Redesigning a minibinder against an archaeal methionine aminopeptidase

The target, an archaeal methionine aminopeptidase, had this sequence: MEDLEKWRKAGKIAREALEYGASLVKNGAKIREVCDKIDAKIIELGAKPAWPTQIGLDATAAHFTPENDDESVFKDNLVCLDVGAHVDGCIGDNALTIDLSGKYSDIIKASEEALKNAIKVLQVGTTLGEIGKTIQETIESFGLSPIRNLSGHGLSPWEIHDKPSIPNHDTNDTRKLEKDQIIAIEPFATNGAGLIYEADHGNIFSLIDVKPIRSPYAREILNYIGENYKNLPFTTRWLIKQFGPGKTNLAINEMMRNGMLHAYPPLVEKNKGMVAVFEKTILIGDKIEILT

The starting design was an 81-residue minibinder: RRIFFFFRHSILINRVRRSFAKGGGKDPGKAVVKILKKFAKDPDEDFIQDLANLLSSFAPDKKEAKKMVKKAIKEVKKEKR

A model of the two together, with the target as the first chain:
């Protein structure tokens, strides 16, 4: 398998950055500062952020990262922390959940046990349906629900969400894991409906097409995105630090109008139920290898 | 230098999820057909199965979700003829 050492390095750094970040998630800590410190730690450790550090508070499952002027702090939240690192496009994707209130240990345990049980069934030839059934049965044994319209996924160089989608619920999917696949398993547990919807606004985007742009400042920002992030997600918070809010907002709006960007709005549990996730990146070899 | 980005499998699945959450919940089969016609001319088997898995999260049972996917595929194929 080519680039195996890059996958291992990215995985190790993602795990170390996640552990570092978990130590910073405390009541009263500024959420934006925690995200910035984690992103900086990834660089310090010798990788690049694969996406901006994501924080899911309470009913928010994923795809939230603070705005550049966000001064909010953690306050008794159930905190999903999602951290990704890459080495030349080889990605380590992992997440954990921290309960700052002490009220939601059952939700955390359900997701954590679902991940452990899913990993136990992984081998070449395991069906995706088998994985999803294991996750759902584990979470339901706690009297809770999996979030069924979120899934794990394959990973490949420069592709965070590659085929296949790996269900978090019981399906009839007979596709089998293949040797040398790299996958992420990320069971979400909730006391809500077990479905997410997208919020109205977000600040995470990825470049999905390149078209001519006449504005020189928008072209400069497009070039910066292509050079530094390629097709991996970025946050406007990062661009605002470099270019200021005016240029950034105009450029992003123009790229959105031209169909050049995909937006990642926050993903929120339908009934505002509390959400926990645990995620690992795994290489499906003759013997499975947990990379994160 | 070139950067080639195409509509990706996961982006299309996310667009279906978005459409269903905002209004497609009344008739998820029609929402699926709309997305398939617009963004995925010849969906591969992995996309079809991932779509079925997504729809099964909204259906009362797994048999219903498969019926929705099969119906959507037939409808898209009829319109291409």
């Amino acid at each position: 398998m080519e680039d195996l050492e890059k996958w291992r390095k990215a995985g190790k750094i993602a795990r170390e950055a996640l552990e570092y970040g978990a130590s910073l998630v405390k009541n009263g800590a500024k959420i934006r500062e925690v995200c910035d410190k984690i992103d900086a730690k990834i660089i310090e450790l010798g990788a690049k952020p694969a996406w901006p550090t994501q924080i899911g508070l309470d009913a928010t499952a994923a795809h939230f990262t603070p705005e550049n002027d966000d001064e909010s702090v953690f306050k008794d939240n159930l905190v999903c922390l999602d951290v990704g690192a890459h080495v030349d496009g080889c990605i380590g994707d992992n997440a954990l959940t921290i309960d700052l209130s002490g009220k939601y240990s059952d939700i955390i345990k359900a997701s954590e046990e679902a991940l452990k049980n899913a990993i136990k069934v992984l081998q070449v030839g395991t069906t995706l349906g088998e994985i999803g059934k294991t996750i759902q049965e584990t979470i339901e044994s706690f009297g809770l629900s999996p979030i069924r319209n979120l899934s794990g996924h394959g990973l490949s160089p420069w592709e965070i969400h590659d085929k296949p989608s790996i269900p978090n619920h019981d399906t009839n999917d007979t596709r089998k894991l293949e040797k040398d696949q790299i996958i992420a398993i990320e069971p979400f547990a909730t006391n809500g409906a077990g479905l997410i919807y997208e919020a109205d606004h977000g600040n995470i985007f990825s470049l999905i097409d390149v078209k001519p742009i006449r504005s020189p400042y928008a072209r400069e920002i497009l070039n910066y995105i292509g050079e530094n992030y390629k097709n991996l997600p970025f946050t406007t918070r990062w661009l605002i630090k470099q270019f200021g809010p005016g240029k950034t907002n105009l450029a992003i709006n123009e790229m959105m109008r031209n169909g050049m960007l995909h937006a990642y709005p926050p993903l929120v549990e339908k009934n505002k139920g509390m959400v926990a996730v645990f995620e690992k990146t795994i290489l499906i070899g003759d013997k499975i290898e947990i990379l994160t | 230098r070139r950067i080639f980005f195409f509509f990706r499998h996961s982006i299309l699945i996310n667009r279906v999820r978005r459409s269903f959450a905002k209004g497609g919940g009344k008739d998820p089969g029609k929402a699926v057909v709309k997305i398939l016609k617009k963004f995925a001319k010849d969906p591969d088997e992995d996309f079809i199965q991932d779509l079925a898995n997504l729809l099964s999260s909204f259906a009362p049972d797994k048999k219903e979700a498969k019926k929705m996917v099969k119906k959507a595929i037939k409808e898209v194929k009829k319109e291409k003829r």

The site on the target combined strands and loops, with charged residues such as E159, K163, D173, R175 and E198, polar ones such as N149 and S165, and nonpolar ones such as L195 and I208. The binder met it mainly through an N-terminal loop and helices 1 and 3. All structures and effects on binding described here were computed, not measured, and may be mistaken.

The first trial made two edits, D to Y at position 46 and F to W at position 58, and the modelled interface deteriorated sharply. In helix 3, D46 had formed a salt bridge with the target's R175, while F58 had rested against its N149 and L195. The variant could not be placed reliably. Either the lost charge or the added bulk could have been responsible.

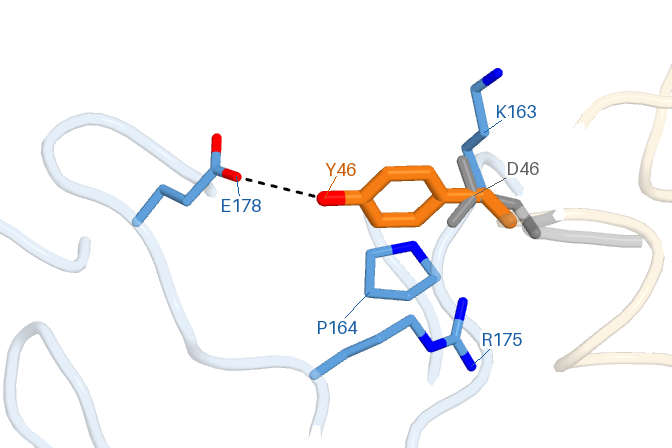
D to Y at position 46 beside K163 and R175, with the old side chain gray, the new one orange and target residues blue. Each close-up shows one of several predicted models, with close polar atoms joined by dashes; a bond that most other predictions lack is treated as absent in the text.

The second trial, R to Q at position 1 with Q to S at position 49, was disfavored by the calculation. R1 had no stable partner, but Q49 in helix 3 had lain against the target's D173 and R175. Serine may have been too short to replace it, although the paired edits and an uncertain pose left this unsettled.

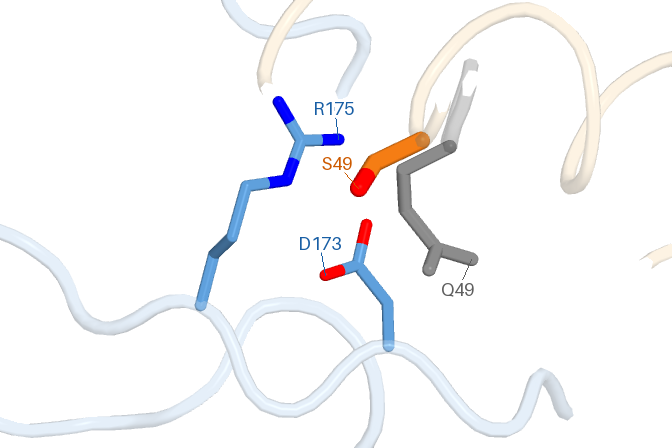
Q to S at position 49, near the target's D173 and R175.

Changing F to K at position 5 in the third trial left the modelled interface about as good as before. This loop phenylalanine had touched the target's I208, D209 and V210, whereas lysine made no lasting contact. The ring's packing apparently contributed little.

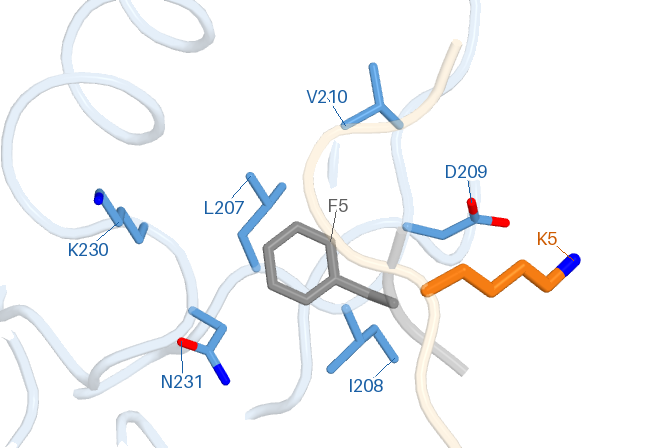
F to K at position 5, with target residues including I208, D209 and V210.

In the fourth trial, F to E at position 5 and L to W at position 54, the modelled interface deteriorated. Glutamate also found no partner, and W54 in helix 3 met the target's N149 as leucine had. Since losing F5 had been tolerated, the likelier causes were tryptophan's size or a negative charge near the target's D209.

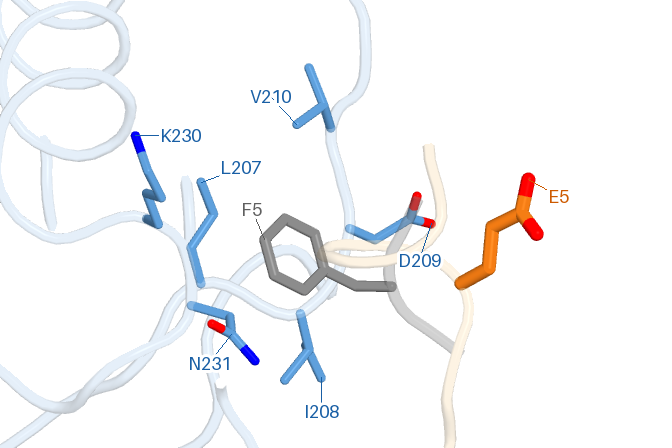
F to E at position 5, with the target's L207 through V210.

The fifth trial combined A to I at position 21 with P to M at position 60 and was favored by the calculation. In helix 1, isoleucine kept alanine's contact with the target's Y197, perhaps covering more of it. Loop position 60 had no consistent contact before or after. Elsewhere, the binder's R17 exchanged a hydrogen bond to N149 for a salt bridge with E198, and its N53 reached P167. Neither edit could be credited alone, and both entered the running best.

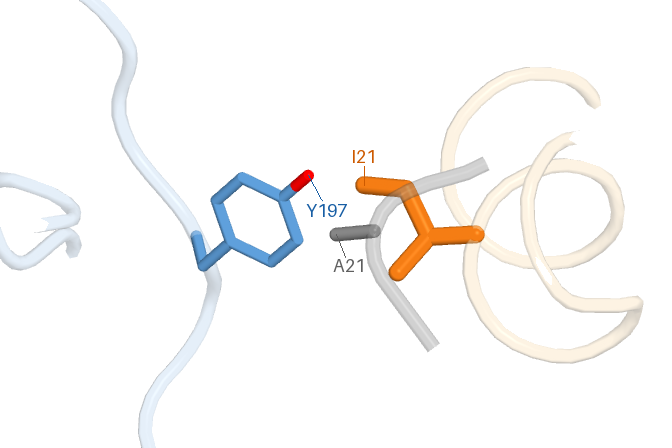
A to I at position 21, beside the target's Y197.

With S to D at position 57, the sixth trial, the modelled interface deteriorated greatly and no dependable pose emerged. This helix 3 serine had nestled against the target's R148 and N149, with a backbone hydrogen bond to R148. Despite the nearby arginine, the spot may have been too snug for a carboxylate, which is costly to strip of water.

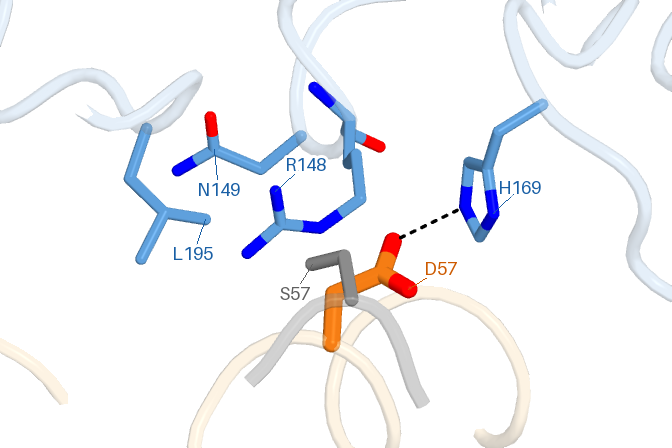
S to D at position 57, among the target's R148, N149, H169 and L195.

The seventh trial, F to G at position 6 and H to Y at position 9, made little difference to the calculation. Loop residue 6 traded packing on the target's D209 for a hydrogen bond between its backbone and that of I208. In helix 1, tyrosine leaned on the target's K163 as histidine had. Neither edit was kept.

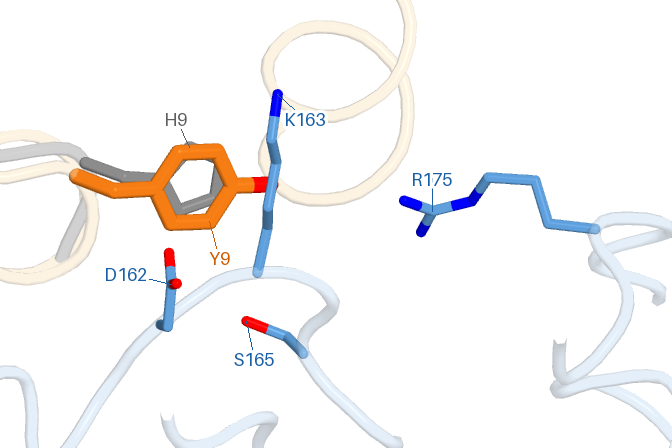
H to Y at position 9, near the target's D162 and K163.

The calculation strongly disfavored the eighth trial, D to S at position 50. From helix 3, D50 had packed against the target's P164 and S165, hydrogen-bonded to the S165 backbone and paired with R175. Without it the binder had no trustworthy placement, suggesting that these interactions outweighed any repulsion from the target's nearby D173.

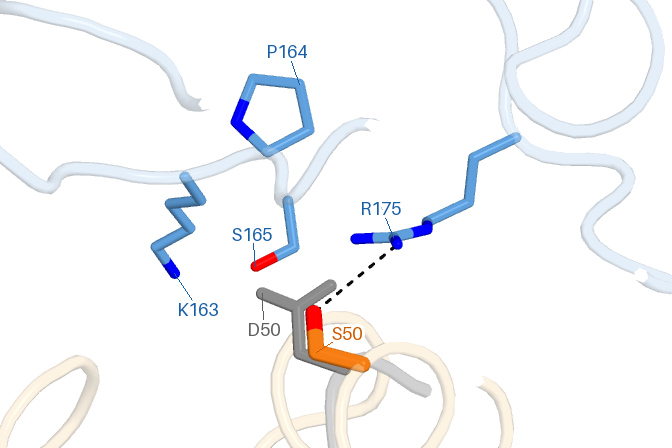
D to S at position 50, near the target's P164, S165 and R175.

The ninth trial changed D to E at position 46, and the modelled interface deteriorated. In the running best, aspartate formed salt bridges with both K163 and R175 of the target. Glutamate still touched K163 but made neither bridge. Its extra methylene probably put the same charge in a less useful place.

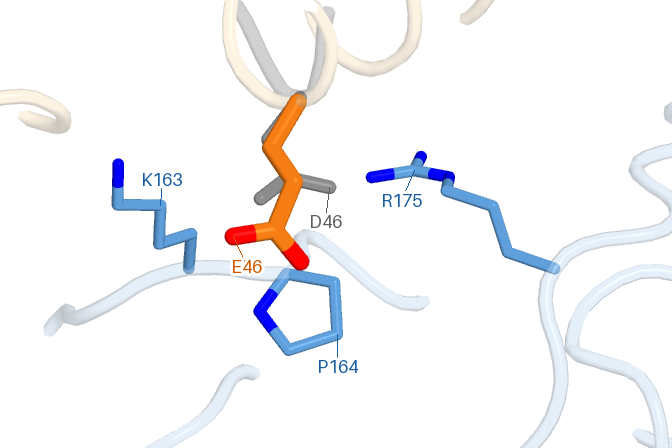
D to E at position 46, near the target's K163, P164 and R175.

I to R at position 21, the tenth trial, was disfavored. The contact with the target's Y197 vanished and the binder shifted, giving up the bridge from its R17 to E198 and the contact of its N53 with P167. A nonpolar residue here seemed to help hold the pose that the fifth trial had produced.

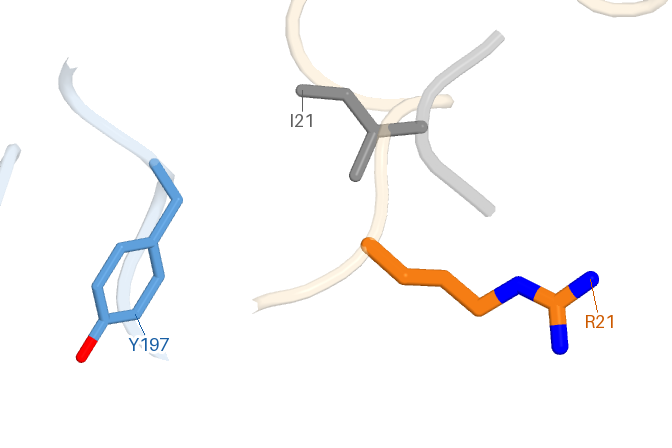
I to R at position 21, beside the target's Y197.

In the eleventh trial, S to A at position 57 and K to R at position 62, the modelled interface improved. Alanine preserved the packing on the target's R148 and N149 and the backbone hydrogen bond, so the hydroxyl appeared dispensable. In helix 4, lysine had hydrogen-bonded to the backbone of the target's T171. Arginine instead packed on T171 and formed a salt bridge with D173, despite lying near the positive R175. That bridge was a plausible source of the gain, but the edits were not tested separately. Both were carried forward.

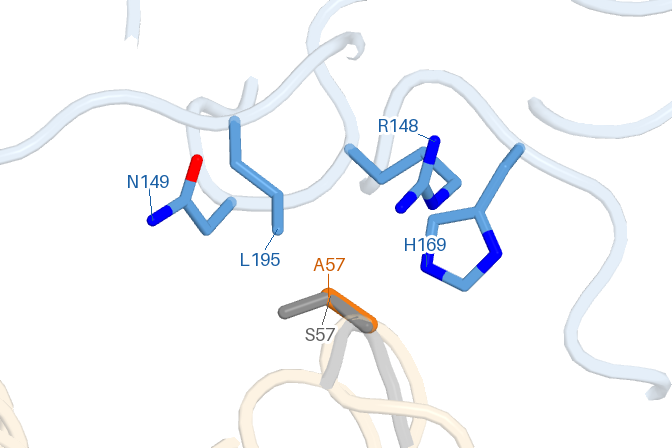
S to A at position 57, near the target's R148 and N149.

The calculation favored the twelfth trial, F to Y at position 58. The ring stayed against the target's N149 and L195, and a hydrogen bond to N149 appeared. Tyrosine probably suited this mixed surface by supplying a polar group without sacrificing packing. It joined the running best.

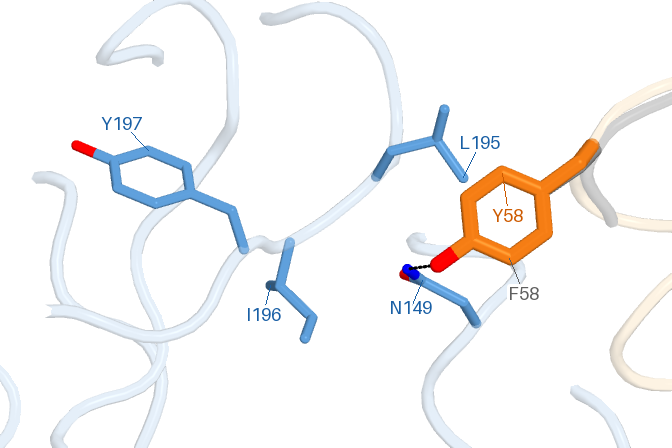
F to Y at position 58, beside the target's N149 and L195.

The thirteenth trial, D to Y at position 50, was disfavored. Tyrosine touched the target's S165 but lost the backbone hydrogen bond and the salt bridge to R175. In helix 1, S10 and R15 also lost hydrogen bonds to the target. Neither a small nor a large neutral side chain had matched aspartate, which pointed to the importance of its carboxylate.

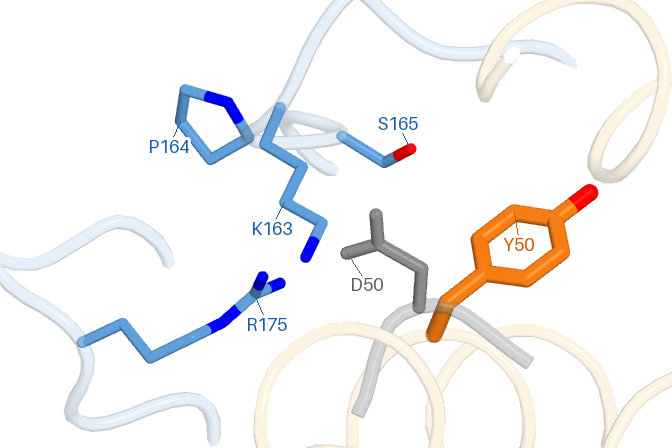
D to Y at position 50, near the target's P164, S165 and R175.

After F to A at position 6 and R to F at position 8 in the fourteenth trial, the modelled interface neither clearly improved nor deteriorated. The loop gave up F6's packing on the target's L207, I208 and N231 and R8's salt bridge with E159, while F8 only grazed I208. The contacts did not explain why this cost so little. The edits were not retained.

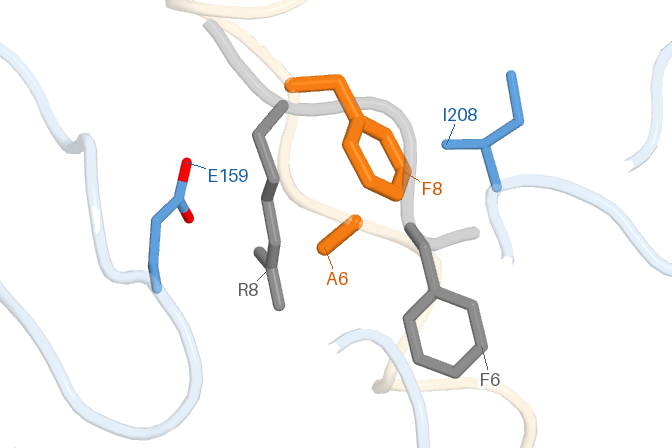
F to A at position 6 and R to F at position 8, with the old binder laid onto the new pose near the target's E159 and I208.

The best design overall came from the twelfth trial and carried I21, A57, Y58, M60 and R62. The calculation favored it strongly over the start and modelled its interface with confidence.

Its sequence was: RRIFFFFRHSILINRVRRSFIKGGGKDPGKAVVKILKKFAKDPDEDFIQDLANLLSAYAMDRKEAKKMVKKAIKEVKKEKR

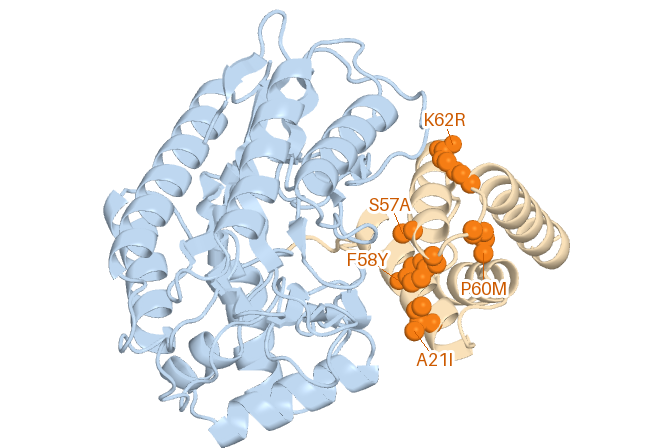
The final complex, with the target pale blue, the binder pale orange and side chains that differ from the start as orange spheres.

For this target, the predictions favored an interface carried by helix 3. They called for aspartates at binder positions 46 and 50, facing the target's K163, S165 and R175, a small uncharged residue at 57 against R148 and N149, and tyrosine at 58 to combine packing on L195 with a hydrogen bond to N149. Arginine at 62 and isoleucine at 21 were favored only as parts of paired edits, and I21's contact with Y197 was not evident in the final model. The N-terminal loop tolerated several substitutions. The predictions argued against lengthening D46, neutralizing D50, or placing aspartate at 57 or arginine at 21, and less certainly against serine at 49 and tryptophan at 54 or 58.